A helical minibinder on a Cytophagales carboxypeptidase regulatory-like domain-containing protein

The binder covered a surface of loops and short stretches of strand, mixing aromatic, aliphatic and charged side chains, on a carboxypeptidase regulatory-like domain-containing protein from Cytophagales. All structures and binding effects described here were predicted, not measured.

Target sequence: MKHLFIPILVFFVISCKSMQAQKIEQGITGTVRWYEGNMMPGPDTKTNEGQAVEREIHIYELVTMQAAHREGELYKDVPSKLVTTIMTDRSGNFSVSLPPGRYSLFTKEEDGLFANTFDGEGNINPVTVKEGKVTEVKININYKAYY

Starting binder, the first working design: SREKAIKILKKLIKALEKSKDAFKKVFKKLQEQHGLAPMNAVMDAIEAAKDLSEEEKKALIKAVYRFLAGGKMTAKRKKILLKALKDYLKKLEQ

Computed backbone of the complex, before any changes:
């Protein structure tokens, strides 16, 4: 009778689940980097990746550039639903659990919301979350950069 | 800013006069440098076009999105876009 093997296996399984409890299984994970000043490309463009920053991420239901209201380089009014907000850590990392769907991501800046990409339908910073999947994004805040 | 929009429009106009492919290449480079500023300048120019209906403005903006994403743009739409950009640049420089 092999009673010793069953207890050991159960403890190992519990430990593995405990180690994974902090990871999201569905949603968005990513990084935020800040760029300002002279950002001329060097011989190795990977060395110009900006600085990790703490920023508030605002996640809206998908929205187009034509629907959102901007003043200058920042958005002042986003007519779609604000789904959630989250703060990046000191390393600029974030993770958030979300239902499957399509979202537009903004960073909160002093004078408004920042985004810098769009797709062929004009959706702002679009991100798709699929069932049981985690979508990775890289956000570069560069409205104060110049060349 | 107004100066930034003027510089972007001049580069986009010069590129579009050369070809649709030159416009796309220059646009993507400007987007890497300035984020949404190139698309904002194009949208502002189209919205300012007095010779386009609101429906025509929306359709032209969508055509620009699709073209930049790998779709095609007709020669007619290229001509209309170029006029809108030039007229808006003239307005900004006054």
């Amino acid at each position: 009778m092999k009673h010793l093997f069953i207890p050991i296996l159960v403890f190992f399984v519990i430990s593995c689940k405990s180690m994974q409890a902090q990871k999201i299984e569905q949603g968005i994970t990513g990084t935020v980097r800040w760029y300002e000043g002279n950002m001329m490309p060097g011989p190795d463009t990977k060395t110009n990746e900006g600085q990790a920053v703490e920023r508030e991420i605002h996640i809206y239901e998908l929205v187009t550039m034509q629907a959102a209201h901007r003043e200058g380089e920042l958005y002042k009014d986003v007519p779609s639903k604000l789904v959630t907000t989250i703060m990046t850590d000191r390393s600029g990392n974030f993770s958030v659990s979300l239902p499957p769907g399509r979202y537009s991501l903004f960073t909160k800046e002093e004078d408004g919301l920042f985004a810098n990409t769009f797709d062929g339908e004009g959706n702002i910073n679009p991100v798709t979350v699929k069932e049981g999947k985690v979508t990775e994004v890289k956000i570069n805040i560069n409205y104060k950069a110049y060349y | 800013s107004r100066e930034k929009a003027i510089k972007i429009l001049k580069k986009l106009i010069k590129a579009l006069e050369k070809s649709k492919d030159a416009f796309k290449k220059v646009f993507k480079k400007l987007q890497e440098q300035h984020g949404l500023a190139p698309m904002n300048a194009v949208m502002d120019a189209i919205e300012a076009a007095k010779d386009l209906s609101e429906e025509e403005k929306k359709a032209l903006i969508k055509a620009v999105y699709r073209f930049l994403a790998g779709g095609k743009m007709t020669a007619k739409r290229k001509k209309i876009l170029l006029k809108a950009l030039k007229d808006y640049l003239k307005k900004l420089e006054q």

Round 1 changed the binder's Gln33 to Glu in helix 2 and Met43 to Phe in helix 3. Predicted binding was far weaker. Gln33 had rested on the target's Tyr147, and Met43 on its Met65 and Gln66. A rigid ring may fit poorly where flexible methionine lay, but the variant could not be placed reliably, leaving the cause uncertain.

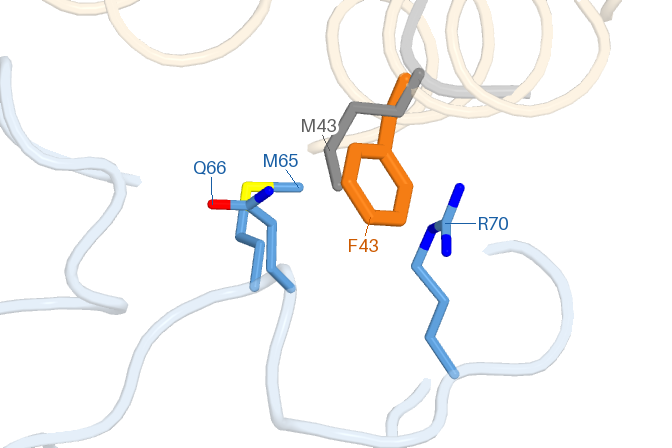
Met43 to Phe beside Met65, Gln66 and Arg70, with the old side chain gray, the new one orange and target residues blue. Here and below, any dashes link polar atoms that lie close in one sampled model; the text goes by what most predictions agree on, which may be fewer bonds.

In round 2, loop residue Gly35 became Tyr and Asn40 in helix 3 became Glu. The variant came out behind in the prediction. Tyr35 packed against the target's Asn116 and Asn142, while Glu40 traded hydrogen bonds to its Arg70 for a salt bridge. These apparent gains may have been outweighed by burying a charge or losing glycine's backbone freedom.

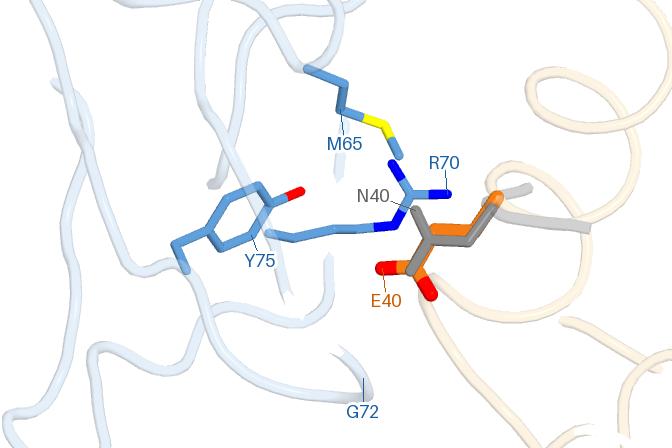
Asn40 to Glu near the target's Met65, Arg70, Gly72 and Tyr75.

Round 3 paired Leu36 to Lys in helix 3 with Lys62 to Ile in helix 4. The modelled interaction got much weaker, and no dependable pose emerged. Leu36 had nestled among the target's Met65, Tyr75 and Ala115 through Phe118, a largely nonpolar setting that would probably resist a charge. Lys62 had only grazed the target's Gln66, but its replacement could also have mattered.

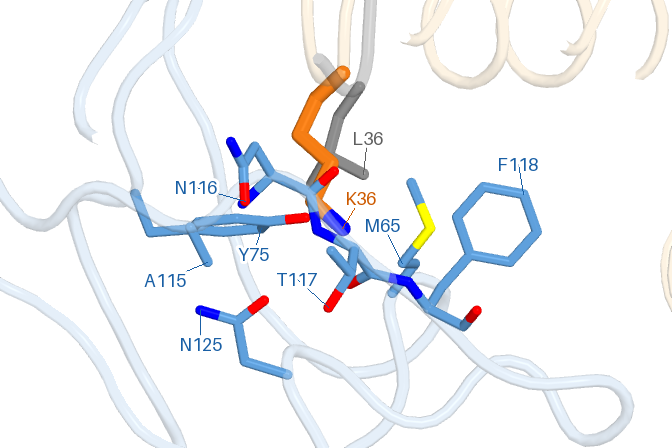
Leu36 to Lys, overlaid on the earlier pose, among the target's Met65, Tyr75 and Ala115 through Phe118.

Round 4 took Asn40 to His and, in helix 4, Tyr65 to Asn. The prediction hardly moved, and the working design stayed. His40 gave up the hydrogen bonds to the target's Arg70 but packed on it and on Tyr75, hydrogen bonding to the latter. Asn65 kept the target's Phe118 and Gly120 but lost Glu121 and Gly122. Gains, including a hydrogen bond from binder Lys4 to the target's Tyr143 backbone, perhaps balanced losses.

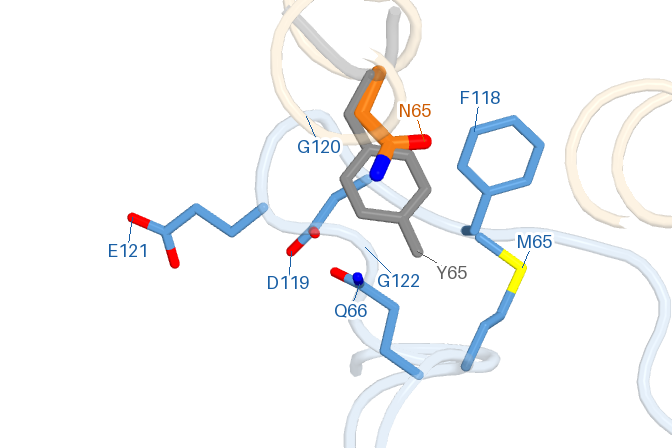
Tyr65 to Asn against the target's Met65, Gln66 and Phe118 through Gly122.

With Gln33 to Asn and Tyr65 to Leu, round 5 was inferior by the score. Asn33 still reached the target's Tyr147. Leu65 lost the target's Gly120 and Glu121, and binder Leu68 slipped off Phe118. Branched leucine may have covered this loop less well than a flat ring.

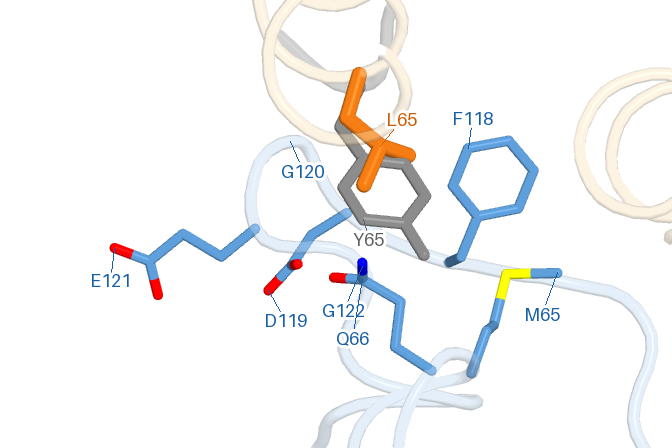
Tyr65 to Leu against the target's Met65, Gln66 and Phe118 through Gly122.

Round 6 combined Lys4 to Glu in helix 1 with Met43 to Phe. The pair was predicted to destabilize the complex severely and gave no trustworthy pose. Lys4 had formed a salt bridge with the target's Glu73, which a glutamate would be expected to repel. Phe43 had now appeared in two large setbacks, though never alone.

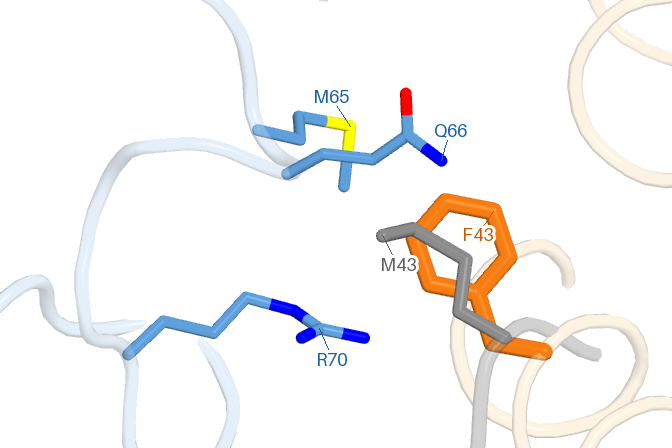
Met43 to Phe near the target's Met65, Gln66 and Arg70.

Leu36 and Tyr65 both became Ser in round 7, and predicted binding fell sharply. Ser36 retained only the target's Asn116, and Ser65 only its Gly120. Binder Leu68 also left the target's Phe118. The small polar side chains presumably left too much surface uncovered for a new contact between binder Lys58 and the target's Gln66 to compensate.

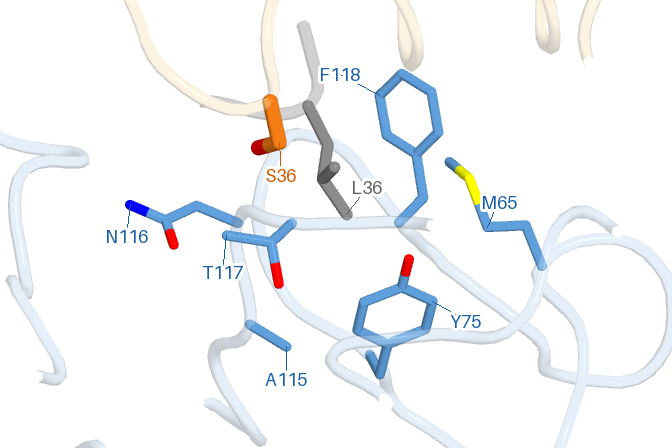
Leu36 to Ser among the target's Met65, Tyr75 and Ala115 through Phe118.

Round 8 changed His34 to Asn in helix 2 and Ala69 to Asp in helix 4. This variant came out ahead in the prediction and became the working design. Neither residue at position 34 touched the target consistently, whereas Asp69 packed on the target's Gly120, which alanine had merely brushed. Longer reach toward the exposed loop may have helped, although an indirect effect of Asn34 could not be excluded.

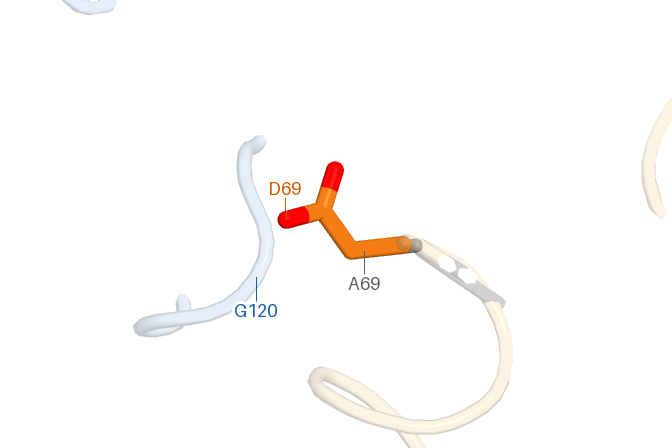
Ala69 to Asp beside the target's Gly120.

In round 9, Gln31 in helix 2 became Arg and Lys62 became Ile. The result was far inferior by the score, with its placement unresolved. Gln31 had skimmed the target's Asn116 through Phe118, and Lys62 its Gln66. Such light contacts did not explain the drop. Arginine may have crowded the interface, or Ile62, shared with round 3, may have disturbed the binder itself.

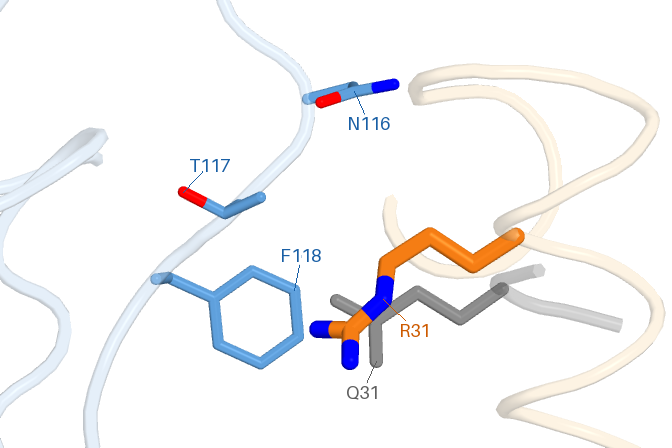
Gln31 to Arg near the target's Asn116, Thr117 and Phe118.

Round 10 changed both Asn40 and Tyr65 to Phe. The modelled interaction got stronger, and both were carried into the working design. Phe40 gave up hydrogen bonding to the target's Arg70 but spread across its Met65, Arg70, Glu73 and Tyr75. Phe65 kept the tyrosine's contacts and added the target's Met65 and Gln66. Broader nonpolar burial was a plausible reason, though the credit could not be divided.

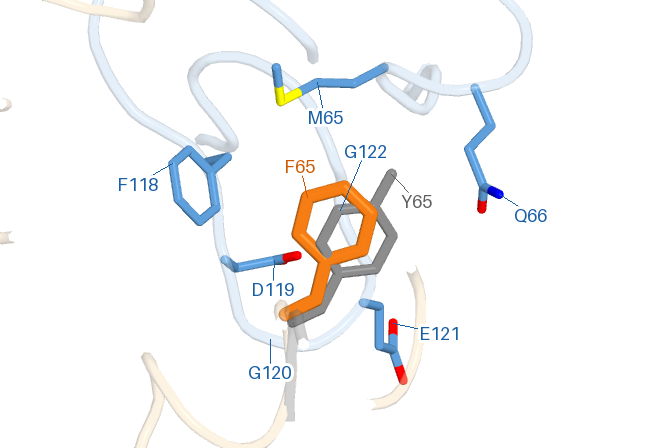
Tyr65 to Phe against the target's Met65, Gln66 and Phe118 through Gly122.

Gln31 to Gly and Phe40 to Ile followed in round 11, which finished far behind in the prediction. Ile40 held only the target's Arg70, Gly31 made no lasting contact, and binder Phe65 lost the target's Gln66 and Glu121. Isoleucine apparently lacked the ring's span, and glycine may also have loosened helix 2.

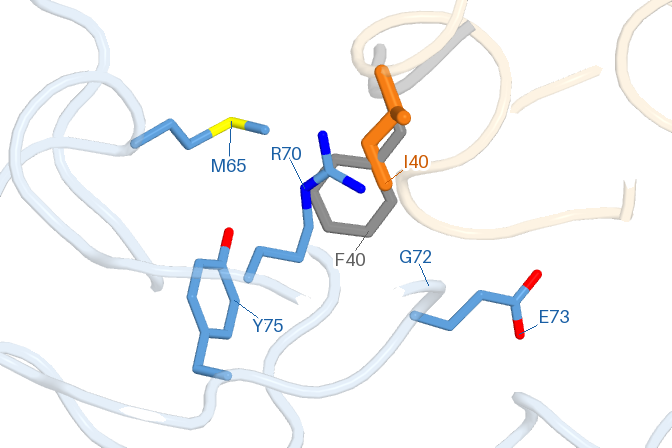
Phe40 to Ile near the target's Met65, Arg70, Gly72, Glu73 and Tyr75.

Round 12 changed Asp44 to Gln in helix 3 and Lys58 to Arg in helix 4. Predicted binding was weaker. The salt bridge from Asp44 to the target's Arg70 dwindled to a faint touch, while Arg58, like lysine, hardly met the target's Gln66. Losing the charge pair was the likelier cause, despite new packing of binder Gln31 on the target's Phe118.

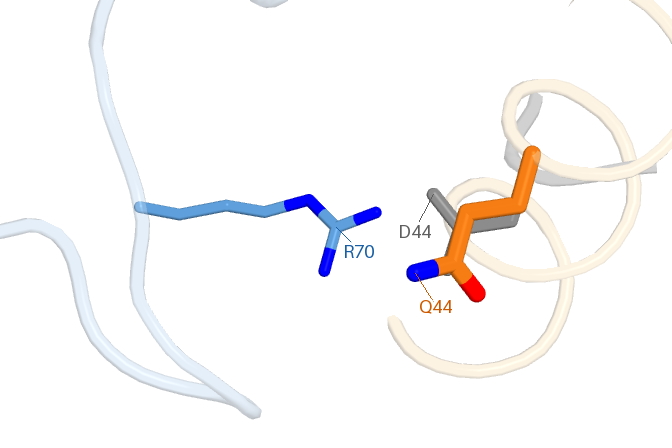
Asp44 to Gln beside the target's Arg70.

In round 13, Asn34 became Ser and Leu68 in helix 4 became Tyr. The two designs were about level by the score, so neither change was kept. Position 34 remained marginal, near the target's Glu73 and Asn142, and Tyr68 packed on its Phe118 as leucine had. A new hydrogen bond from binder Asp69 to the target's Gly120 backbone brought no evident net gain.

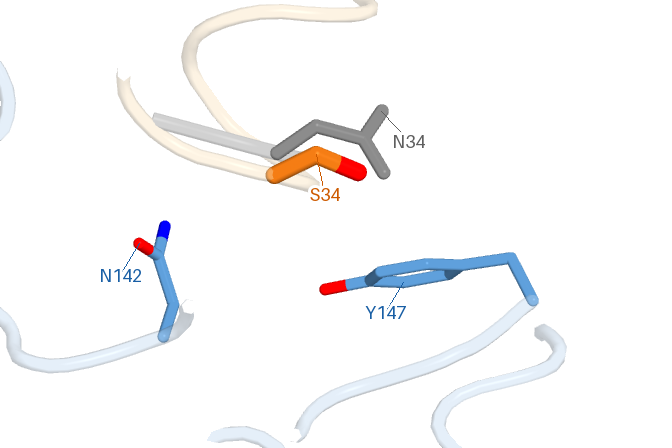
Asn34 to Ser near the target's Asn142 and Tyr147.

Round 14 changed Phe27 to Tyr and Gln33 to Arg, both in helix 2. Predicted binding was essentially unchanged, and the working design stood. Tyr27 still met the target's Phe118, and Arg33 its Tyr147, suggesting some tolerance at both positions. Elsewhere, small gains at the target's Arg70, Glu73 and Asp119 accompanied a lost contact with its Glu121.

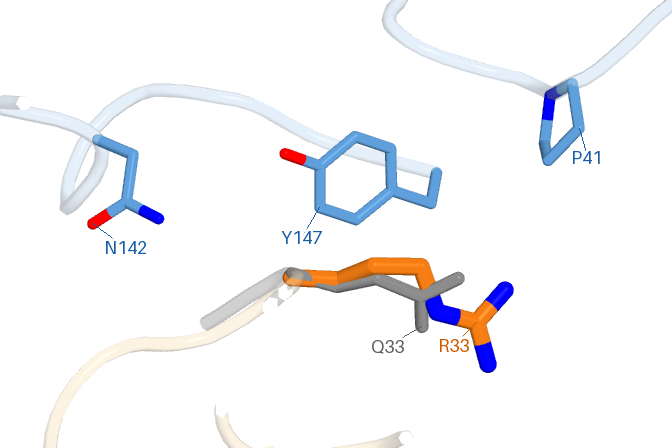
Gln33 to Arg near the target's Pro41, Asn142 and Tyr147.

Round 15 introduced Gln33 to Glu and Leu36 to Gly, which were predicted to destabilize the complex greatly. Glu33 stayed on the target's Tyr147, but Gly36 only grazed its Asn116, and binder Phe65 lost the target's Gln66 and Glu121. The emptied leucine site seemed the main cause, although Glu33 had also featured in round 1.

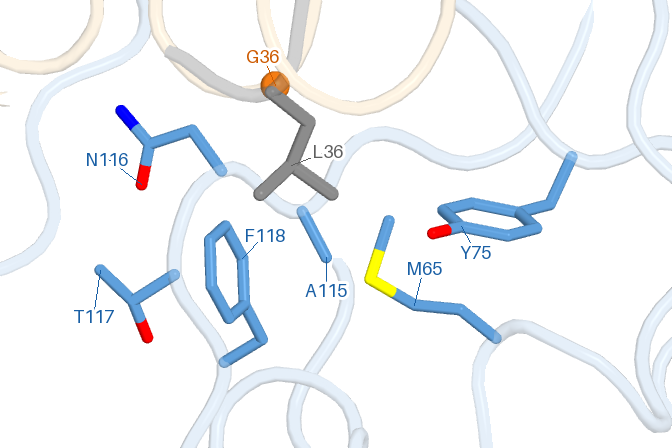
Leu36 to Gly among the target's Met65, Tyr75 and Ala115 through Phe118.

The best design was that of round 10, carrying Asn34, Phe40, Phe65 and Asp69. It was far superior to the start by the score, with a confidently modelled interface.

Final sequence: SREKAIKILKKLIKALEKSKDAFKKVFKKLQEQNGLAPMFAVMDAIEAAKDLSEEEKKALIKAVFRFLDGGKMTAKRKKILLKALKDYLKKLEQ

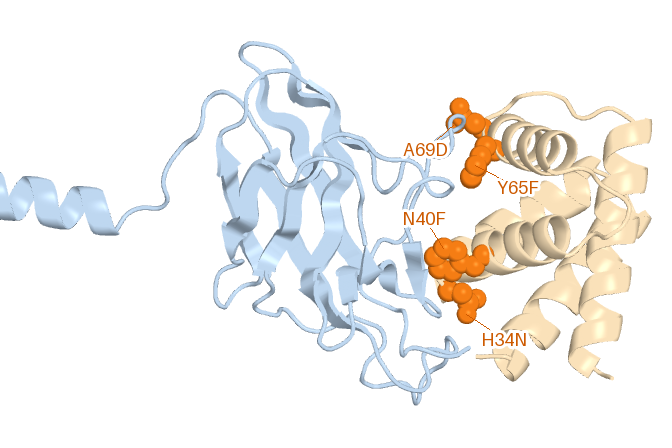
The final complex, with the target pale blue, the binder pale orange and side chains differing from the start as orange spheres.

On this target, the predictions favored a nonpolar core over Met65, Tyr75 and Phe118. The binder supplied it with Leu36 and with Phe at 40 and 65, supported by Phe27, Met39, Met43 and Leu68. Around that core they favored binder Asp44 opposite the target's Arg70, Lys4 opposite Glu73, and Asp69 against Gly120. Binder positions 27 and 68 tolerated tyrosine, 33 arginine and 34 serine.

The predictions argued against shrinking or charging Leu36, replacing Phe40 with isoleucine, and neutralizing Asp44, and they cast suspicion on Phe43, Ile62 and changes to Gln31. Because every change came with a partner, these preferences remained inferences.